Interviewer: How does a nanobody grip a helical surface where tyrosines and aliphatic side chains lie among charged and polar ones?

Designer: It has to cover the greasy parts while giving any polar group it buries a partner. Here that surface belongs to a DUF4129 domain-containing protein from Chryseobacterium. All structures and binding outcomes here are model predictions, not experimental findings.

Interviewer: The target sequence is: MKFEKSGDFRSAVRYQFLFVLKKLSDKKLITWNPEKTNKDYVAELQTSHLKNAFYDLSYIFDYVWYGEFTIDEESYIKFKNQYQSFKA

The starting nanobody, numbered sequentially rather than by an antibody scheme, is: EVQLVESGGGLVQPGGSLRLSCAASGRTSDIHKMGWFRQAPGKGRELVASIARIDGFTYYPDSVEGRFTISRDNAKRMVYLQMNSLRAEDTAVYYCAARDIFLYGGRYHYWGQGTQVTVSS

Computed backbone of the complex, before any changes:
């Protein structure tokens, strides 16, 4: 994606997380709402497996995005692999 | 470097209870989750409980839900597994484990040596 090629790995993590939300919404496992938090989405998921997997991905997002620290490419690739292994 | 030491295993009759303890030492500040795994002879390791360090979010698979409870004491660097209504199929070596959020694949990287739990009539 363009963020990866430009080295904007913080934005790239955000894109990966939003893609996970899109997958969950498309499968009707959550209802997207701009006023919901990631905790709300954890509560909406029906199975303990999905709750646990999404909890971990949302924690990464909160840490990277709201913590506003710089991510190098090596760390980004590790996060990307975790996001891309998610199965809804 | 993190060291984990389990205790509390033993022999118990079906329907009985045991409480396992895990003491963590070393550089624990980067740990995101701690968990309990079990491994029966000839089987792979199975996660039976986990607890997030920051907010205490817990997870249990269906096989132990309602019977096992994970808890923590962050000040003492302790994690506990209360096991109730034990069955013969719960017989296994139980391992305490810990992971950092930043390692890919969500794998646990620190492991104790294990404590034997035997449920036998």
């Amino acid at each position: 994606m363009k963020f990866e090629k430009s080295g904007d790995f913080r934005s790239a993590v955000r894109y990966q997380f939003l893609f996970v939300l899109k997958k969950l919404s498309d499968k009707k496992l959550i209802t997207w709402n701009p006023e919901k938090t990631n905790k709300d989405y954890v509560a909406e998921l029906q199975t303990s497996h999905l709750k646990n997997a999404f909890y971990d991905l949302s924690y990464i997002f909160d840490y990277v995005w709201y913590g506003e620290f710089t991510i190098d490419e090596e760390s980004y690739i590790k996060f990307k692999n975790q996001y891309q292994s998610f199965k809804a | 470097e993190v060291q984990l030491v389990e205790s509390g295993g033993g022999l118990v009759q079906p329907g009985g209870s045991l409480r396992l303890s895990c003491a963590a030492s070393g550089r624990t500040s980067d740990i995101h989750k701690m968990g309990w795994f079990r491994q029966a002879p000839g089987k792979g390791r199975e996660l039976v409980a986990s607890i997030a360090r920051i907010d205490g979010f817990t997870y249990y698979p269906d096989s132990v839900e309602g019977r096992f409870t994970i808890s923590r004491d962050n000040a003492k660097r302790m994690v506990y597994l209360q096991m109730n209504s034990l069955r013969a199929e719960d017989t296994a070596v139980y391992y305490c484990a810990a992971r950092d959020i930043f390692l890919y694949g969500g794998r646990y990287h620190y492991w104790g040596q294990g404590t034997q739990v035997t449920v036998s009539s």

Each variant builds on the best design so far and is compared with it. What happens with Phe57 to Leu and Tyr59 to Gly in CDR2, plus Phe102 to Tyr in CDR3?

Designer: That is a predicted loss. Originally, the binder's Phe57 rests against target Val42, Lys51, Asn52 and Tyr55, its Tyr59 against target Ser48 and Asn52, and its Phe102 against target Tyr63 and Phe79. The variant has no reliable pose, and the edits can't be judged separately.

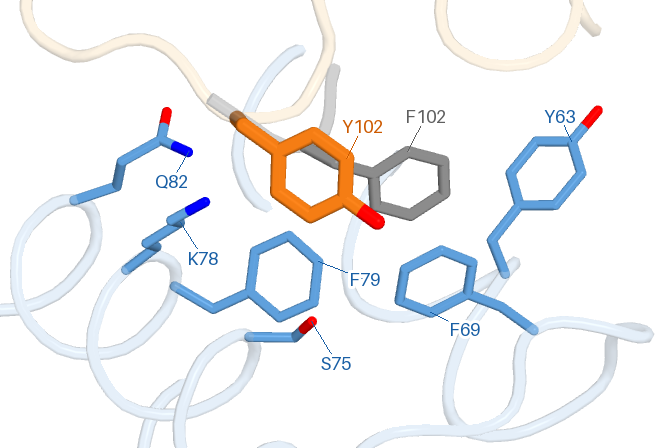
Phe102 to Tyr near target Tyr63 and Phe79, with the old side chain gray, the new one orange and target residues blue. Only one of the repeated predictions is pictured each time, with dashes for its possible hydrogen bonds; only those that persist from model to model count as bonds in the text.

Interviewer: What about Ile54 to Lys in CDR2 with Tyr104 to Asp in CDR3?

Designer: The pair ranks better and is carried forward. Lys54 lies against target Tyr59 as isoleucine did, and Asp104 keeps the tyrosine's contact with target Lys78. The new charges may suit target Asp62 and Lys78, respectively, but neither edit is isolated.

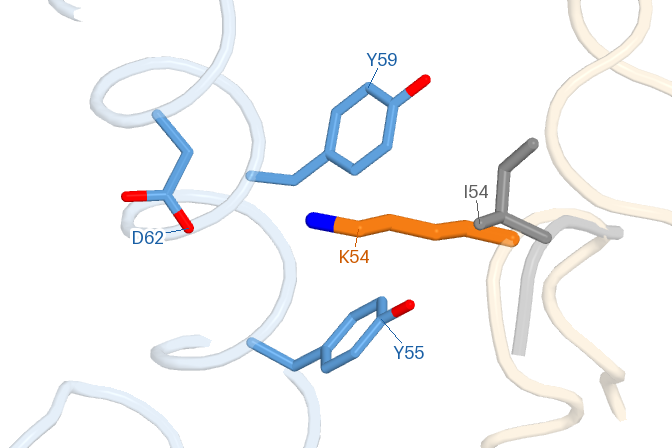
Ile54 to Lys beside target Tyr55, Tyr59 and Asp62.

Interviewer: And Ile101 to Pro, in CDR3?

Designer: It ranks about the same and isn't kept. Isoleucine touches target Tyr59 and Tyr63, while proline reaches only Tyr59, suggesting that this Tyr63 contact matters little.

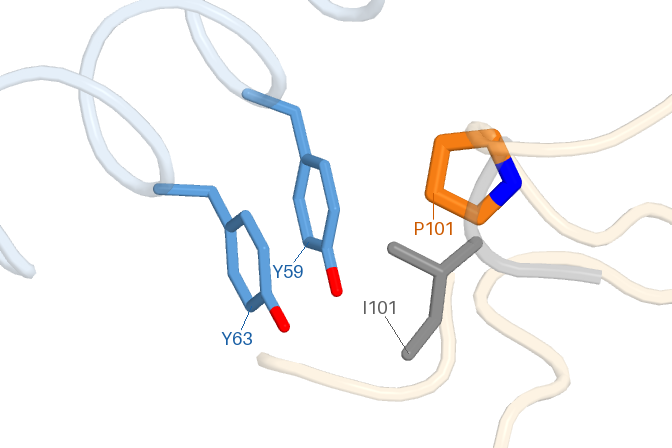
Ile101 to Pro beside target Tyr59 and Tyr63.

Interviewer: How does Asp55 to Val fare in CDR2?

Designer: It is computed to be strongly unfavorable. The aspartate nestles against target Tyr55 and hydrogen-bonds to it. Valine's side chain can't make that bond, which may be why no dependable pose emerges.

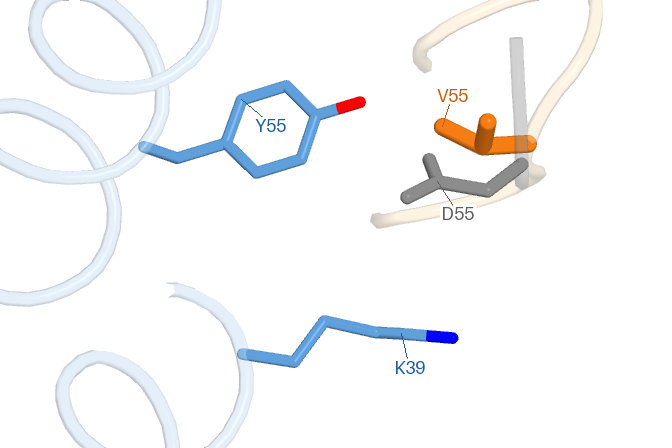
Asp55 to Val, overlaid on the earlier design's pose, near target Lys39 and Tyr55.

Interviewer: What does Phe57 to Asn do?

Designer: It brings a large predicted loss. A small polar amide presumably can't replace the ring's broad contact with target Val42, Lys51, Asn52 and Tyr55, and the binder's placement becomes uncertain.

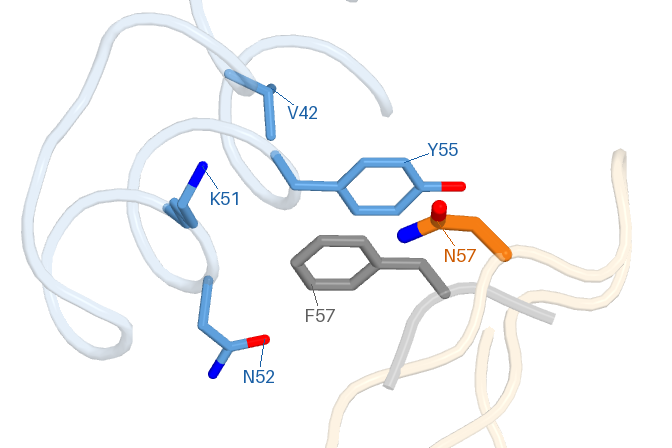
Phe57 to Asn among target Val42, Lys51, Asn52 and Tyr55.

Interviewer: And Phe57 to Met?

Designer: That also ranks far worse, with no trustworthy pose. Methionine is hydrophobic but flexible, so I infer that this patch needs phenylalanine's shape as well as its greasiness.

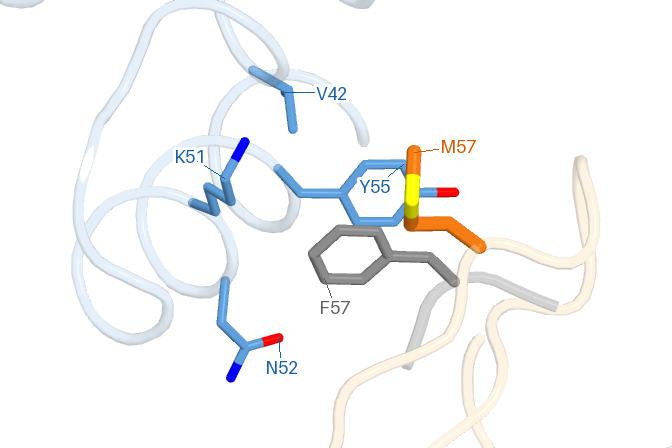
Phe57 to Met among target Val42, Lys51, Asn52 and Tyr55.

Interviewer: What about His32 to Asn, in CDR1?

Designer: It is expected to help, and joins the best design so far. Both side chains touch target Tyr59; the histidine's starting hydrogen bond to target Asp56 is already absent before this edit. The binder's Ile101 loses target Tyr63. These contacts don't explain the gain.

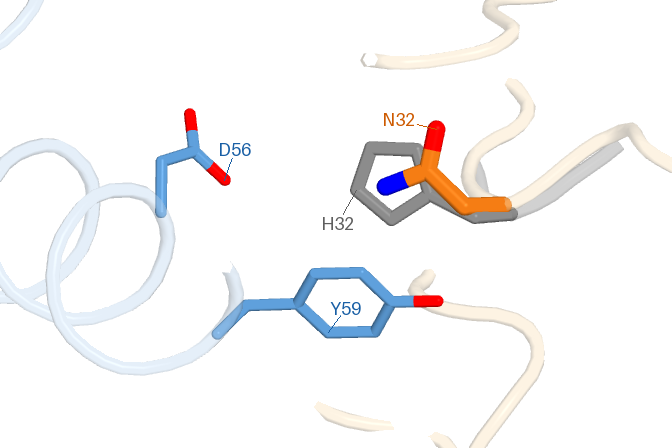
His32 to Asn beside target Asp56 and Tyr59.

Interviewer: What if the binder's Tyr59 goes to Arg?

Designer: The predicted loss is large. The tyrosine lies across target Ser48, His49 and Asn52, whereas the arginine variant can't be placed reliably. A flat ring probably covers that polar stretch better than a flexible, charged chain.

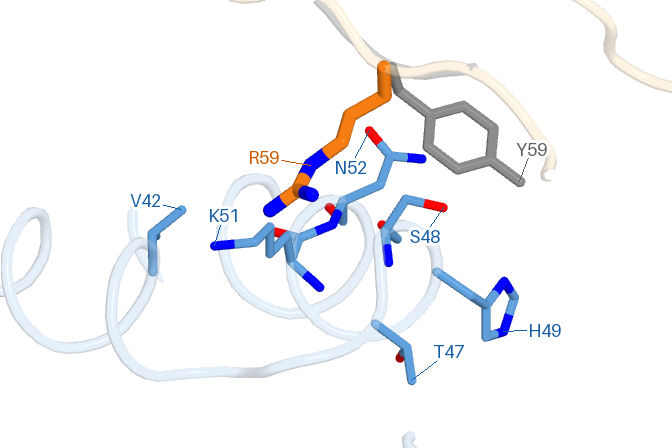
Binder Tyr59 to Arg, overlaid on the earlier design's pose, near target Ser48, His49 and Asn52.

Interviewer: How about Gly105 to Ser, in CDR3?

Designer: It ranks worse. Glycine only grazes target Lys78 and Gln82, while serine leans on Lys78 and hydrogen-bonds to its backbone. The binder's Ile101 also regains target Tyr63. Added contacts don't account for a loss; perhaps the loop needs glycine's backbone freedom.

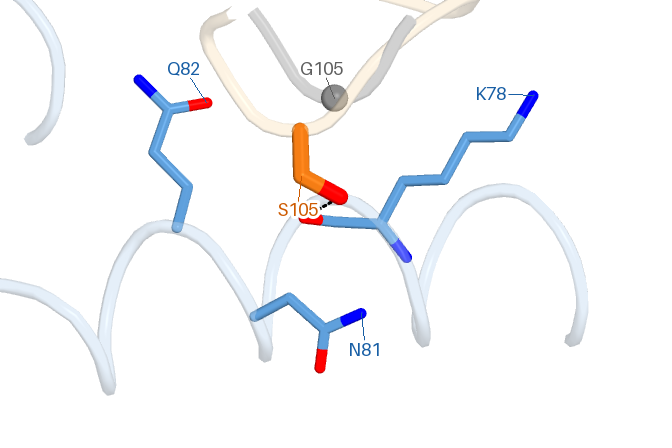
Gly105 to Ser near target Lys78, Asn81 and Gln82.

Interviewer: And Ser50 to Leu with Lys54 to Met, both in CDR2?

Designer: Together they are expected to hurt badly. Ser50 just brushes target Asn52, and Lys54 rests on target Tyr59. Leucine might crowd the site, and methionine drops a charge, but without a credible pose neither explanation is established.

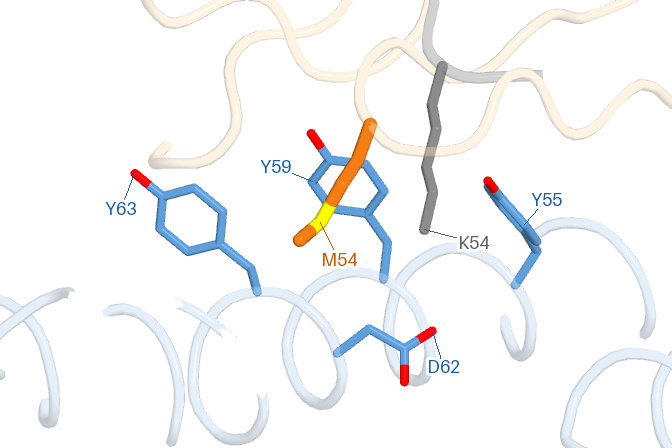
Lys54 to Met near target Tyr55, Tyr59, Asp62 and Tyr63.

Interviewer: What comes of Asp55 to Glu, Phe57 to Asn and Tyr59 to Arg?

Designer: The variant ranks far worse and has no settled pose. It alters the binder's hydrogen-bond partner for target Tyr55 and removes both rings flanking target Asn52. Either ring edit alone gives a large predicted loss, so glutamate's effect is hidden.

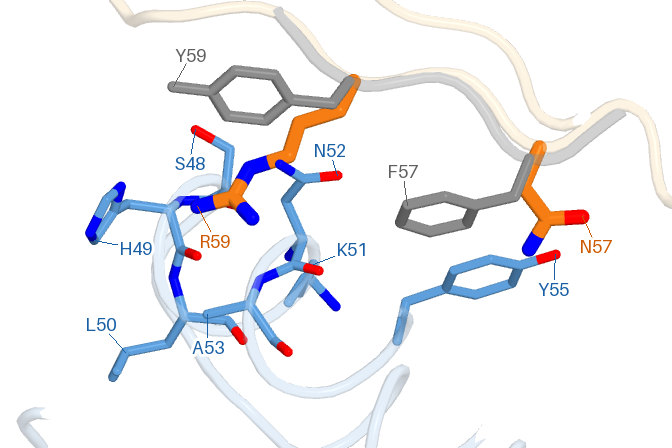
Phe57 to Asn and binder Tyr59 to Arg, overlaid on the earlier design's pose, near target Ser48, Asn52 and Tyr55.

Interviewer: How about Ser50 to Ile, Asp55 to Arg and Phe102 to Tyr?

Designer: They are computed to be highly unfavorable, and the pose is uncertain. They add bulk near target Asn52, reverse the charge beside target Tyr55, and add a hydroxyl to the ring that meets target Tyr63 and Phe79. Any could contribute.

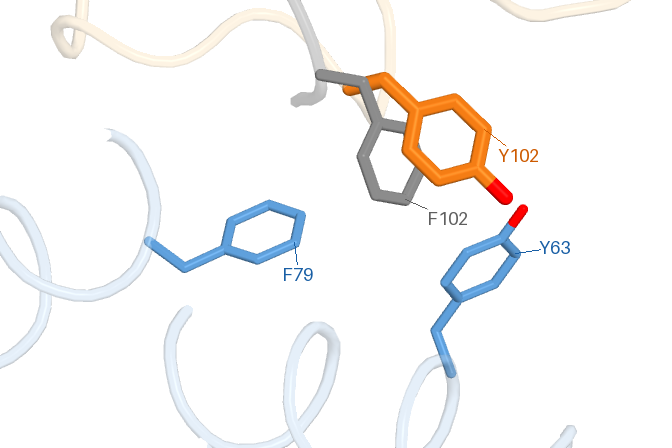
Phe102 to Tyr, overlaid on the earlier design's pose, beside target Tyr63 and Phe79.

Interviewer: What does Phe57 to Trp give?

Designer: A large predicted loss. Tryptophan still meets target Val42, Lys51, Asn52 and Tyr55. The binder's Asp55 even gains a salt bridge to target Lys39, and its Ile101 recovers target Tyr63. The contacts don't explain it, though the larger ring may fit less comfortably.

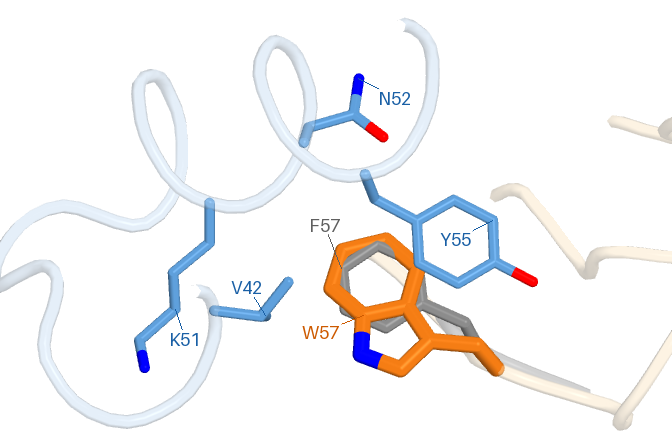
Phe57 to Trp among target Val42, Lys51, Asn52 and Tyr55.

Interviewer: And the binder's Tyr59 to Arg with Gly105 to Ala?

Designer: That ranks far worse, without a convincing pose. The ring over target Ser48, His49 and Asn52 is gone, and a methyl is added near target Lys78 and Gln82. The arginine edit could suffice, so alanine's part is unknown.

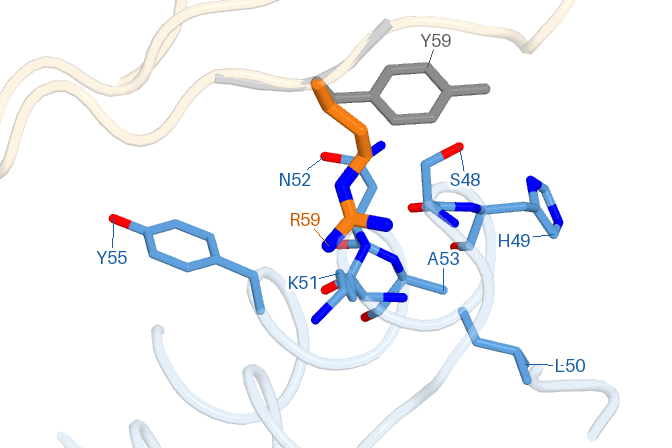
Binder Tyr59 to Arg, overlaid on the earlier design's pose, near target Ser48, His49 and Asn52.

Interviewer: What about Arg99 to Lys, Phe102 to Leu and Asp104 to Leu, all in CDR3?

Designer: They give a predicted gain and are carried forward. Lys99 preserves arginine's salt bridge to target Asp56. Leu102 keeps target Tyr63 and Phe79 and adds target Tyr59 and Ile60, while the binder's Ile101 gives up Ile60. Position 104 has no steady contact before or after. Branched leucine may fit the hydrophobic patch better at 102, but the credit belongs to the set.

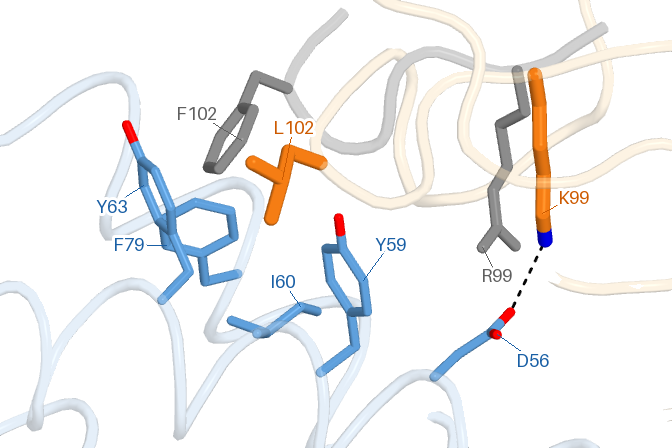
Phe102 to Leu and Arg99 to Lys with target Asp56, Tyr59, Ile60, Tyr63 and Phe79.

Interviewer: How do Lys33 to Arg in CDR1, Leu102 to Ala and Gly105 to Tyr fare?

Designer: They are expected to hurt considerably. Arg33 retains the hydrogen bond to target Asn52 and salt bridge to target Asp56, but Ala102 merely skims target Tyr63. Tyr105 trades glycine's backbone bond to target Gln82 for a hydrogen bond to target Ser75 and contact with Lys78 and Phe79. The binder's framework Tyr60 loses its backbone bond to target Ser48, and its Ile101 swaps target Asp56 for Tyr63. Uncovering the hydrophobic patch is one plausible cause.

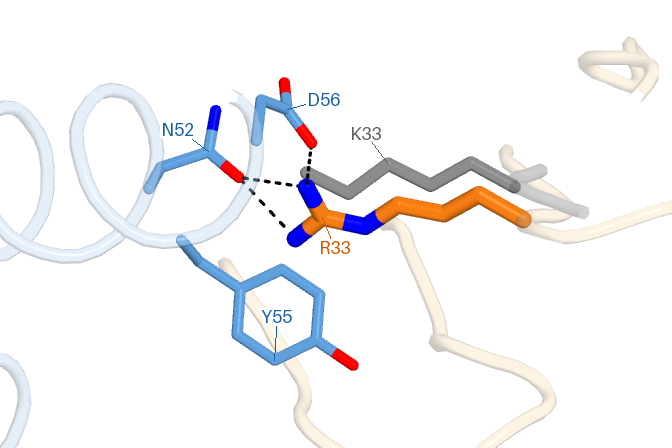
Lys33 to Arg beside target Asn52, Tyr55 and Asp56.

Interviewer: And Phe57 to Tyr with Ile101 to Phe?

Designer: The pair ranks far worse. Tyr57 keeps target Val42 and Tyr55 but loses Lys51 and Asn52. Phe101 touches target Tyr59 and Ile60 instead of Asp56 and Tyr59, and the binder's Leu102 loses target Tyr59 and Ile60, possibly crowded out. The binder's Gly106 gains a backbone bond to target Gln82, evidently without compensating.

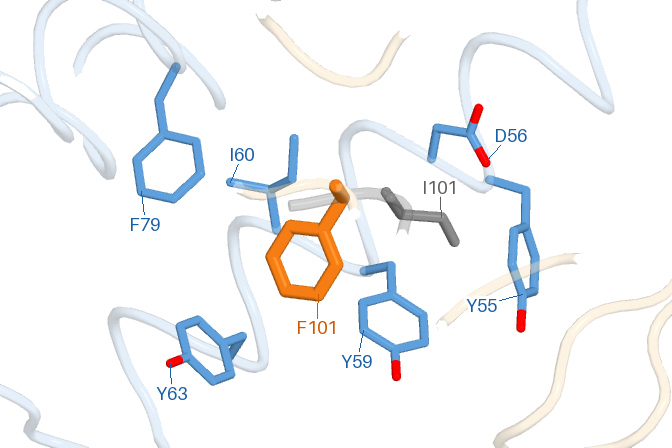
Ile101 to Phe near target Asp56, Tyr59, Ile60 and Tyr63.

Interviewer: Which design is best overall?

Designer: The one carrying His32 to Asn, Ile54 to Lys, Arg99 to Lys, Phe102 to Leu and Tyr104 to Leu. It ranks far better than the start, with a confidently predicted interface in which Lys54 also forms a salt bridge to target Asp62.

Its sequence is: EVQLVESGGGLVQPGGSLRLSCAASGRTSDINKMGWFRQAPGKGRELVASIARKDGFTYYPDSVEGRFTISRDNAKRMVYLQMNSLRAEDTAVYYCAAKDILLLGGRYHYWGQGTQVTVSS

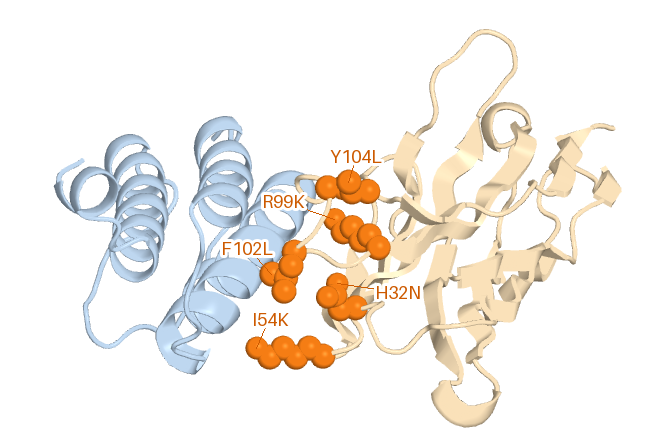
The final complex, with the target pale blue, the binder pale orange and side chains that differ from the start as orange spheres.

Interviewer: So what does this target want from a binder?

Designer: The predictions favor keeping the CDR2 core: phenylalanine at 57 against target Val42, Lys51, Asn52 and Tyr55, aspartate at 55 bonding to target Tyr55, and tyrosine at 59 over target Ser48, His49 and Asn52. They favor asparagine at 32 and, on evidence from combined edits, lysines at 33 and 99 for target Asp56, lysine at 54 for target Asp62, and leucine at 102 against target Tyr59, Ile60, Tyr63 and Phe79.

They argue against replacing Phe57, even with another aromatic, and against valine at 55, arginine at 59 or giving Gly105 a side chain. Bulk at 50 and tyrosine or alanine at 102 are suspect, though never isolated. Extra contacts alone are no guarantee of a predicted gain.